The target is Replication factor A protein 3 from Asteraceae.

Target sequence: MDTQNPAVLVNGDLLRNYVGTRVRTVIQVVRPDAGGLTGRSTDEKQIVVKGTLPSPLTTFVEVIGVADTAQSIRAEIVTNFGDAFDTNNFNQLCQLANGDYRHLFI

Starting antibody Fv, with VH and VL each numbered sequentially: VH: EVQLVQSGAEVKKPGSSVKVSCKASGGTLSKHFVSWVRQAPGQGLEWMGGIIASFGLINYAQKFQGRVTITADESTSTAYMELSSLRSEDTAVYYCARDSGKTTALEIWGQGTLVTVSS VL: NFMLTQPHSVSESPGKTVTISCTRSSGRIESYLLYWYQQRPGSAPTTVIYRGDKRPSGVPDRFSGSIDSSSNSASLTISGLKTEDEADYYCQSFEIIVFGIVFGGGTKLTVL

Computed backbone of the complex, before any changes:
Amino acid sequence: MDTQNPAVLVNGDLLRNYVGTRVRTVIQVVRPDAGGLTGRSTDEKQIVVKGTLPSPLTTFVEVIGVADTAQSIRAEIVTNFGDAFDTNNFNQLCQLANGDYRHLFI
Amino acid sequence: EVQLVQSGAEVKKPGSSVKVSCKASGGTLSKHFVSWVRQAPGQGLEWMGGIIASFGLINYAQKFQGRVTITADESTSTAYMELSSLRSEDTAVYYCARDSGKTTALEIWGQGTLVTVSS
Amino acid sequence: NFMLTQPHSVSESPGKTVTISCTRSSGRIESYLLYWYQQRPGSAPTTVIYRGDKRPSGVPDRFSGSIDSSSNSASLTISGLKTEDEADYYCQSFEIIVFGIVFGGGTKLTVL
Repeated sequence: MDTQNPAVLVNGDLLRNYVGTRVRTVIQVVRPDAGGLTGRSTDEKQIVVKGTLPSPLTTFVEVIGVADTAQSIRAEIVTNFGDAFDTNNFNQLCQLANGDYRHLFI
Repeated sequence: EVQLVQSGAEVKKPGSSVKVSCKASGGTLSKHFVSWVRQAPGQGLEWMGGIIASFGLINYAQKFQGRVTITADESTSTAYMELSSLRSEDTAVYYCARDSGKTTALEIWGQGTLVTVSS
Repeated sequence: NFMLTQPHSVSESPGKTVTISCTRSSGRIESYLLYWYQQRPGSAPTTVIYRGDKRPSGVPDRFSGSIDSSSNSASLTISGLKTEDEADYYCQSFEIIVFGIVFGGGTKLTVL
């Protein structure tokens, strides 16, 4: 059992495969909402994040939480990641983490 | 058993570049993350960057962005680190290190390469 | 960007227990993979703890690791100290989101 619980690394395309599972992703904030935010995944899907947000928000946030639908996450932790982020690199990391290179993330 | 064998010690002048090699013996670089870590005399470990050659992913620590270039040749199972615009502060032992294939921990380390930058 | 802060040095007598801390300045420490390395003078580092609390084969069970989310810190605990444990110890975080590595500043353990 891994006592450090690194949630599964996903982007928007992968989220549908992990409903009910704890995931980790990066979201570009589009707008804060009551109870969370609406944002864009690194592969340009609309994602709703529900939960407590840092204040103030940066443009990109890391979200760790449970995927509750293919387009939404019930956040456990939301962390500011600044106003610049390499989204293409992150999409590649998601492919690595969900493919033949999984051992590099555990 | 995999061993990482590095090129020998080098003495360099300020402003020059150095290229250190790291060859996997008894194994491969395929599907592994090869990192470069340096240690100045009496100082701590400092991650410089790493490469997953079979995937084509290269990441650099921000401090070294623009001065370090990491490459690999899968056919010879050799990774390379080149550090340019050398300064006396770059005097250090440079290590390559690799995961074991089970986790991302750096479990296999090269013997280290001393690079001395002096005028 | 964040830092992993370790005490510069610790010392303790043979047979006793020492704890080396590693405090993360931002982000939740339990959300990242954490490792501990031992380095003896003139040698490359060796892994003594991976993923917070796990020991590689060949590492004595007197070495243990833990994570404390309330202080945002990790600890390496060495019980039954032996003179051969005298070394530098580094914590290291694996930053999954950017696939990067950050080392703590290191701790010199002296066994008196």

All structures and binding outcomes here are computed predictions, and none has been measured.

The first mutant is VH T104L, in CDR-H3, where the threonine rests against target L104 and forms a backbone hydrogen bond with target I106. It is predicted to bind more weakly than the starting design, which remains the baseline. Leucine reaches target L104 and F105, but the backbone bond disappears, as does the salt bridge from VH K31 to target D100. The longer side chain probably pushes the two backbones apart.

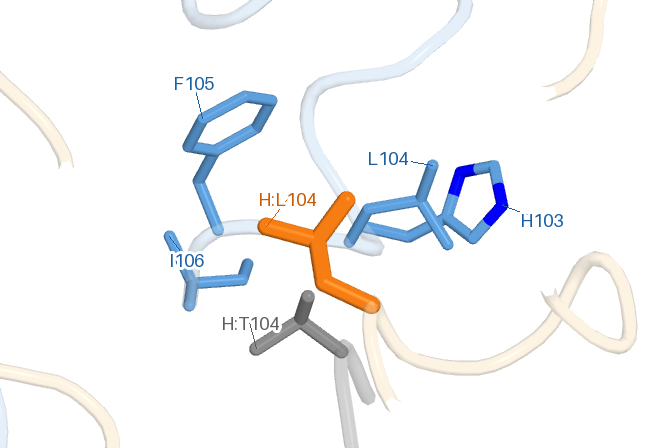
VH T104L beside target H103 to I106, with the old side chain in gray, the new one in orange and target residues in blue. Throughout, dashed lines are the polar contacts of just the one model drawn; some don't hold up in repeat predictions, and the text doesn't count them.

VH F55V/T104V changes the same threonine along with a CDR-H2 phenylalanine that lies against target Q92, L96 and Y101. Predicted binding is stronger, and this mutant becomes the baseline. VH V55 retains target L96 and Y101, while VH V104 keeps the threonine's contacts and adds a backbone bond to target H103. Compact hydrophobic side chains seem to suit both sites, though this comparison cannot divide the credit.

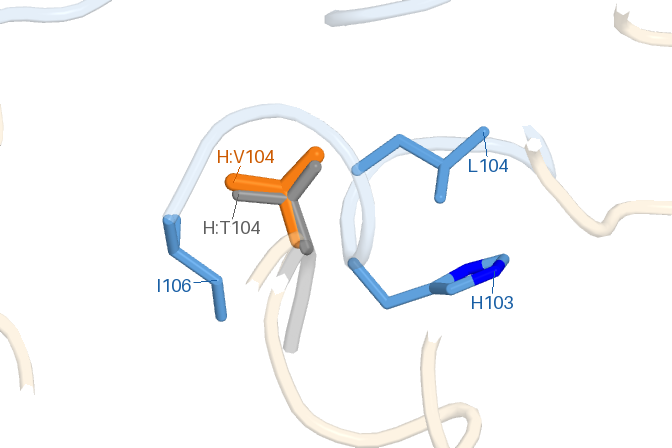
VH T104V with target H103, L104 and I106.

Next, VH V104Y is paired with VL R51E. The valine bonds to the backbone of target H103 and I106, and the CDR-L2 arginine also touches I106. The pair is predicted to bind far more weakly. Tyrosine still meets target L104 but loses the backbone bonds, and glutamate contacts target T3 instead. Bulk may again obstruct backbone pairing, and a negative charge may be unwelcome near the target's C-terminus.

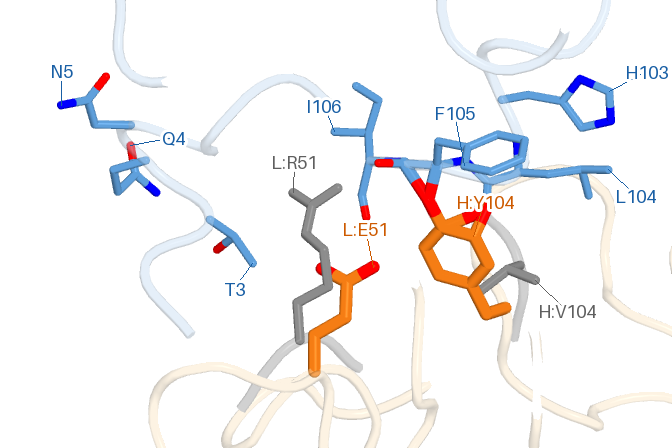
VH V104Y and VL R51E with target T3 to N5 and H103 to I106.

VH K31N with VL I97R replaces the lysine that pairs with target D100 and a CDR-L3 isoleucine nestled among target R24, V26, E62, F81 and F90. Predicted binding is much weaker. The antibody shifts, the asparagine makes a backbone hydrogen bond to target Y101, and the arginine keeps only F81 of the isoleucine's partners. A long, charged side chain probably fits this largely hydrophobic patch poorly, although the lost salt bridge could also matter.

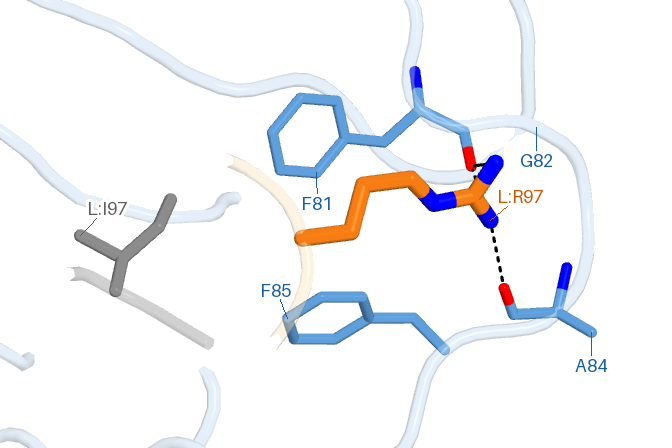
VL I97R near target F81, G82, A84 and F85, with the old binder laid onto the new pose.

Another mutant combines VH V104S/E107D with VL Y32R. In the baseline, VH V104 pairs with the target backbone, VH E107 has no consistent partner, and VL Y32 makes a backbone hydrogen bond to target Q4. This combination is predicted to bind far more weakly. No reliable arrangement of the complex emerges, so contacts cannot tell us which substitution is responsible.

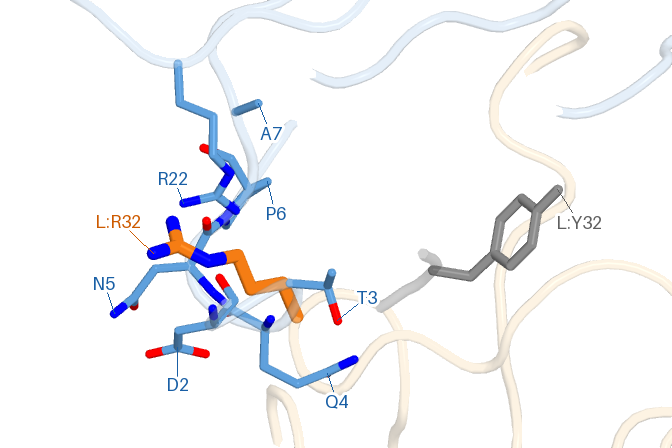
VL Y32R laid onto the earlier design's pose, near target D2 to A7 and R22.

In VH N59H/T103W with VL I97Y, the outgoing asparagine grazes target N89, the threonine touches target I106, and the isoleucine occupies the patch around target V26 and F90. Here predicted binding is much weaker. Histidine and tryptophan make only glancing contact, while tyrosine spreads across the patch and hydrogen-bonds to target E62. VH K31 loses its salt bridge. Accommodating the larger rings may disturb the rest of the interface, so new contacts need not mean a better fit.

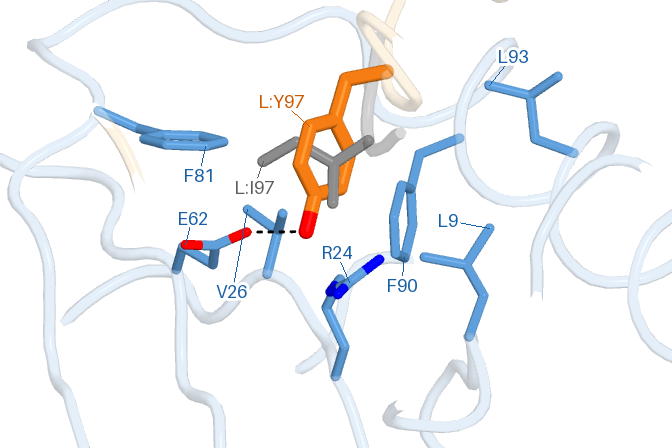
VL I97Y among target L9, R24, V26, E62, F81, F90 and L93.

VH V104S now appears alone, replacing the valine that touches target L104 and bonds to H103 and I106. Predicted binding is essentially unchanged, and the baseline keeps valine. Serine preserves those contacts and adds a side-chain hydrogen bond to the backbone of target I106. Small size therefore seems more important here than hydrophobicity, and serine alone does not explain the result for VH V104S/E107D with VL Y32R.

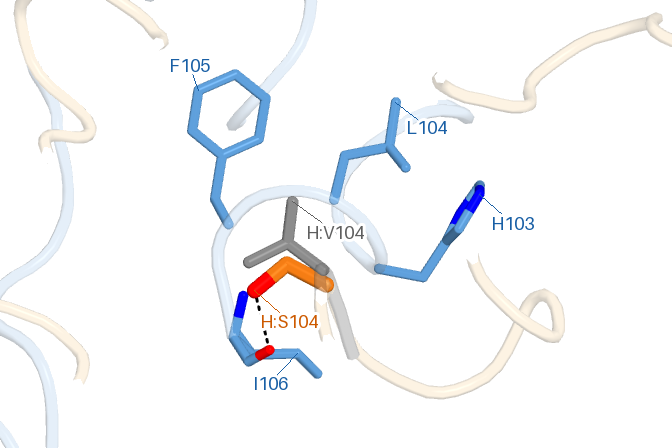
VH V104S alongside target H103 to I106.

VH G101Y with VL I96Q alters a glycine that skims target H103 and an isoleucine lying against target R24 and F105. The mutant is predicted to bind much more weakly. Tyrosine gains no real contact, and glutamine loses F105 while scarcely reaching R24. Losing hydrophobic contact is a plausible cause, but so is removing a glycine that may let CDR-H3 adopt its shape.

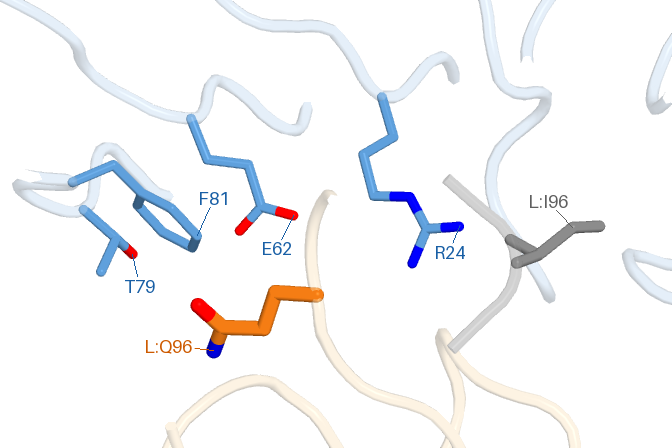
VL I96Q near target R24, E62, T79 and F81, with the old binder laid onto the new pose.

VL E30L/Y32D changes CDR-L1, where the glutamate touches target T3 and the tyrosine's backbone bonds to target Q4. Predicted binding stays about the same, and neither substitution is kept. Leucine lies loosely near target R24, I64 and I77, and aspartate meets target P6. Elsewhere, VL S31 loses its bond to target R24 while CDR-L3 gains some packing, so the changes may roughly cancel.

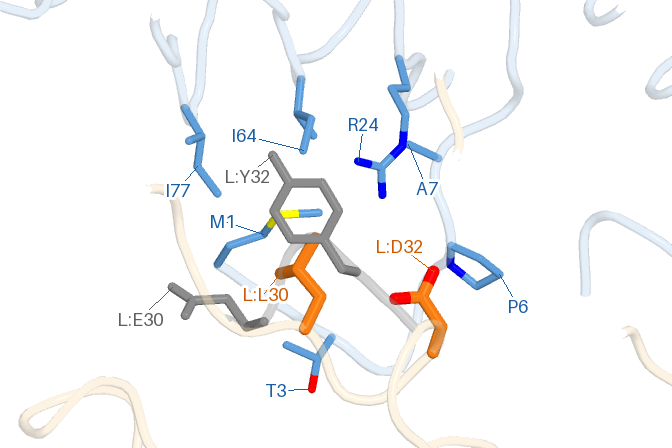
VL E30L/Y32D near target T3, P6, R24, I64 and I77, with the old binder laid onto the new pose.

VH V104A with VL K54S shortens the valine beside target L104 and replaces a lysine with no stable target contact. This mutant is predicted to bind about as tightly as the baseline, which stands. Alanine keeps both the packing and the backbone bonds, and serine finds no partner. This supports the idea that VH position 104 works mainly through its backbone.

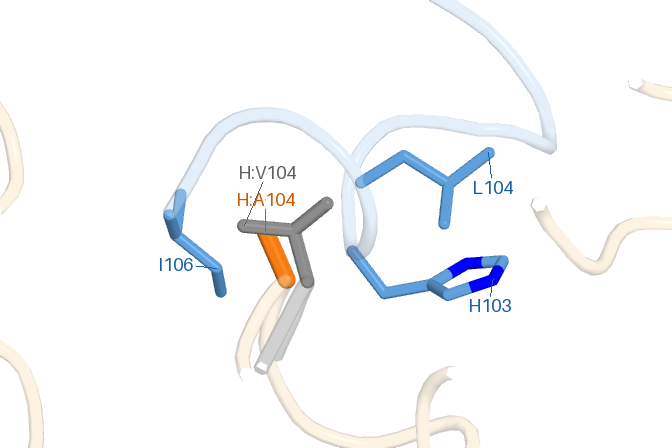
VH V104A with target H103, L104 and I106.

VH I52P puts proline in place of a CDR-H2 isoleucine that contacts target Y101 and L104. Predicted binding is weaker. Proline touches target L96 and Y101 but no longer L104, and VH T103 and V104 also lose contacts with the target's C-terminal segment. The isoleucine probably helps seat that segment against CDR-H3, a job that the short, rigid proline does less well.

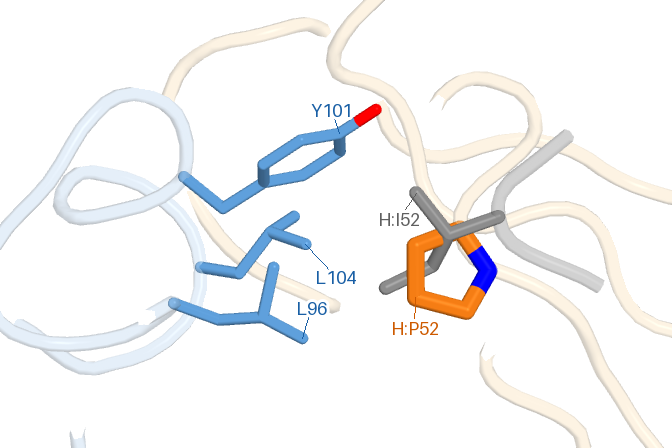
VH I52P beside target L96, Y101 and L104.

VL Y32R, on its own, replaces the tyrosine whose backbone bonds to target Q4. It is predicted to bind more tightly and becomes the baseline. Arginine rests on target P6 and the antibody shifts, so that VL R28 forms a salt bridge with target E76, despite approaching target R22, and VH N59 bonds to target N89. The gain may come from this repositioning. VH K31 loses its salt bridge, which is evidently dispensable in this pose. The earlier loss with VH V104S/E107D and VL Y32R now points to E107D or to the combination.

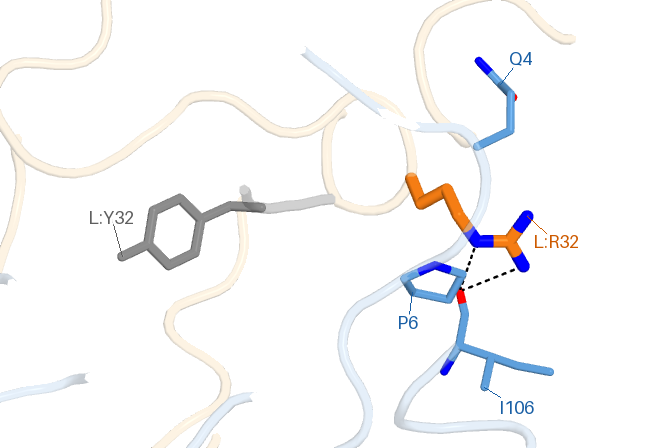
VL Y32R near target Q4, P6 and I106, with the old binder laid onto the new pose.

VH V104T restores the starting threonine where valine, in the shifted pose, only touches target L104. There is little change in predicted binding, so valine stays. The similarly shaped threonine makes the same contact. This hints that VH F55V drove the gain from F55V/T104V, though the pose has changed since then.

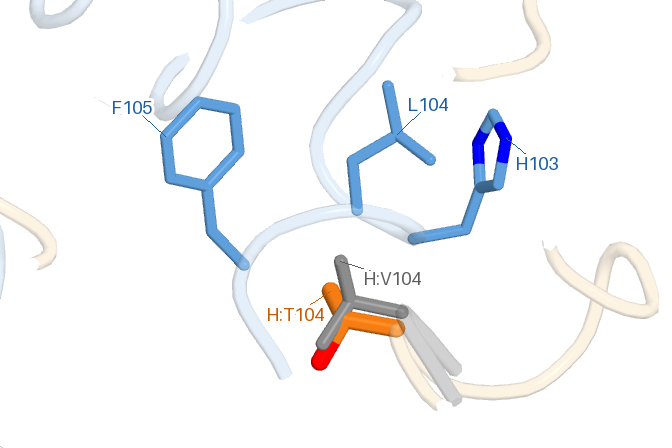
VH V104T next to target H103, L104 and F105.

VL S31R/I97R/F99M replaces a serine that brushes target T3, the isoleucine in the patch around target F90, and a phenylalanine set against target L93, L104 and F105. Predicted binding is far weaker. The modelled complex is too uncertain for its contacts to be read. Both mutants containing VL I97R fare badly, which casts suspicion on that arginine, but neither isolates it.

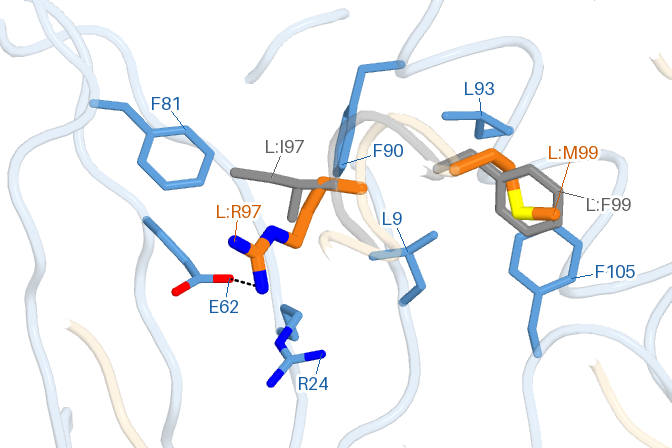
VL I97R/F99M with target L9, R24, E62, F81, F90, L93 and F105.

In VL I29L/R32Y/G100A, the outgoing arginine touches target P6, while the isoleucine and glycine have no regular target partners. The mutant is predicted to bind more tightly and is carried forward as the baseline. The restored tyrosine now lies against target Q4, P6 and I106 and hydrogen-bonds with T3, A7 and R24, and VH K31 regains its salt bridge. Leucine only grazes target T3, and alanine makes no steady contact. Yet these two are all that separate this design from the earlier baseline with VL Y32, so one or both probably help by shaping the loops.

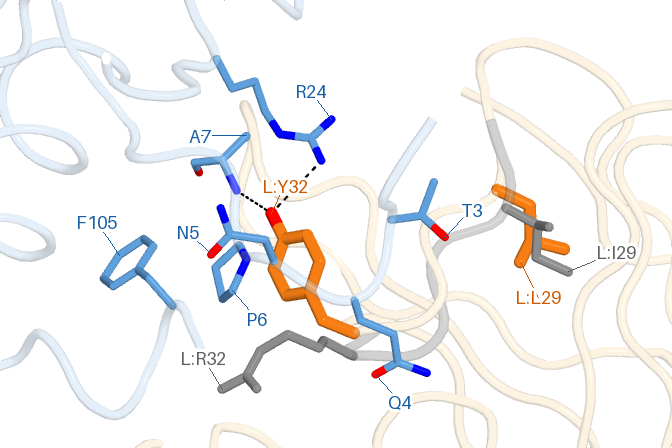
VL I29L/R32Y with target T3 to A7, R24 and F105.

VH G101D with VL I97S changes the glycine near target H103 and the isoleucine contacting target R24, V26, E62, F81, F85 and F90. Predicted binding is about the same, and the baseline is retained. Aspartate finds no partner, while serine keeps target F81 and F90 and hydrogen-bonds to E62. That bond may offset the lost packing, suggesting that the patch accepts a small polar residue more readily than a large one. Glycine is also apparently not required at VH position 101.

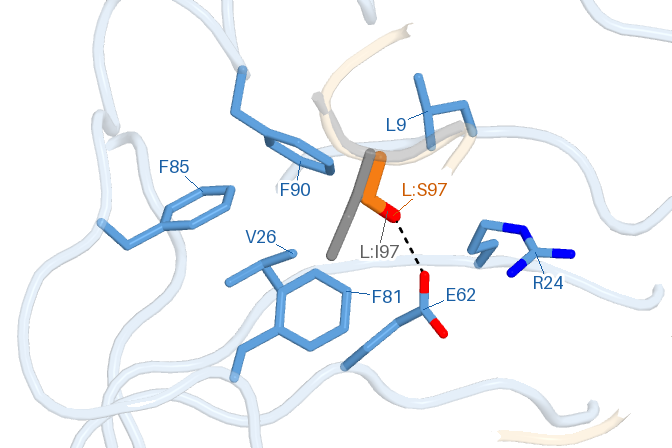
VL I97S among target L9, R24, V26, E62, F81, F85 and F90.

VL L33P/I96L replaces a leucine at the fringe of target R24 and the isoleucine that contacts target R24 and F105. This pair is predicted to bind far more weakly. The new leucine keeps R24 but loses F105, proline hardly reaches target I106, and VL R28 loses its salt bridge to target E76. Proline may distort CDR-L1. The F105 contact also vanished with VL I96Q, so isoleucine's branched shape may matter, though neither substitution at that position is tested alone.

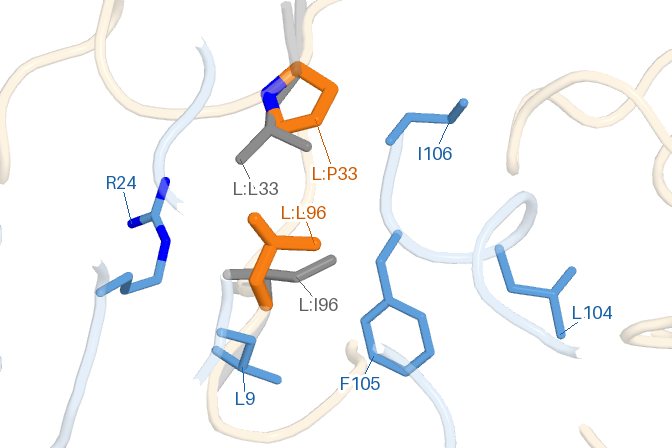
VL L33P/I96L with target L9, R24 and L104 to I106.

VH L57F enlarges a CDR-H2 leucine that sits just within reach of target Q92, L93 and L96. Predicted binding is little changed, and leucine is kept. The ring settles against target N89 and L93, but hydrogen bonds elsewhere are lost, including the one from VH D99 to target H103. The local gain may be balanced by those losses.

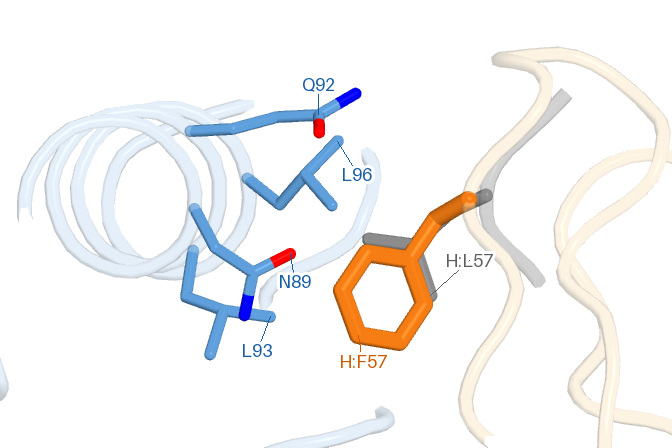
VH L57F beside target N89, Q92, L93 and L96.

The best design overall carries VH F55V/T104V and VL I29L/G100A. It is predicted to bind far more tightly than the starting design, and its interface is modelled with confidence.

Final sequences: VH: EVQLVQSGAEVKKPGSSVKVSCKASGGTLSKHFVSWVRQAPGQGLEWMGGIIASVGLINYAQKFQGRVTITADESTSTAYMELSSLRSEDTAVYYCARDSGKTVALEIWGQGTLVTVSS VL: NFMLTQPHSVSESPGKTVTISCTRSSGRLESYLLYWYQQRPGSAPTTVIYRGDKRPSGVPDRFSGSIDSSSNSASLTISGLKTEDEADYYCQSFEIIVFAIVFGGGTKLTVL

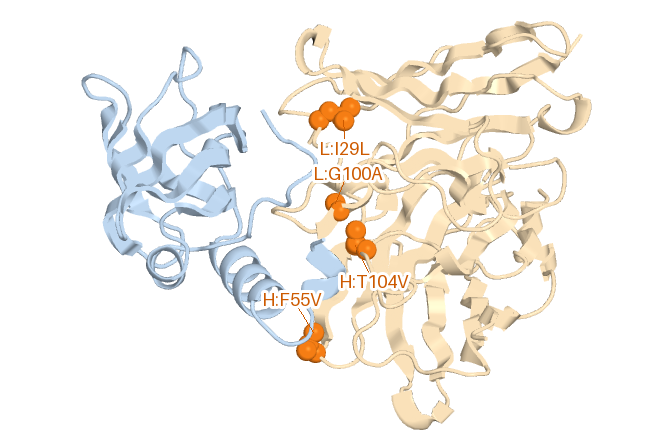
The whole final complex, with the target in pale blue, the binder in pale orange and side chains that differ from the start as orange spheres.

The predictions favor a binder that covers the target's hydrophobic C-terminal region, from L93 to I106, with nonpolar side chains such as VH F33, I52 and V55 and VL I96 and F99. VH position 104 should stay small enough for its backbone to approach the target: valine, threonine, serine and alanine all serve. At the neighbouring patch of target V26, F81, F85 and F90, VL position 97 suits isoleucine and appears to tolerate a serine that bonds to target E62.

Around this core, the favored design makes polar contacts. VL S31 and Y32 hold the target's N-terminal segment, VL R28 pairs with target E76, VL E30 with target R22 and R24, and VH K31 with target D100. These contacts seem more exchangeable than the core, and VL L29 and A100 are best kept together as likely indirect support.

The predictions argue against bulky residues at VH 104 and proline at VH 52. With less certainty, because the evidence comes from combined substitutions, they also disfavor arginine or tyrosine at VL 97, replacement of VL I96, and proline at VL 33.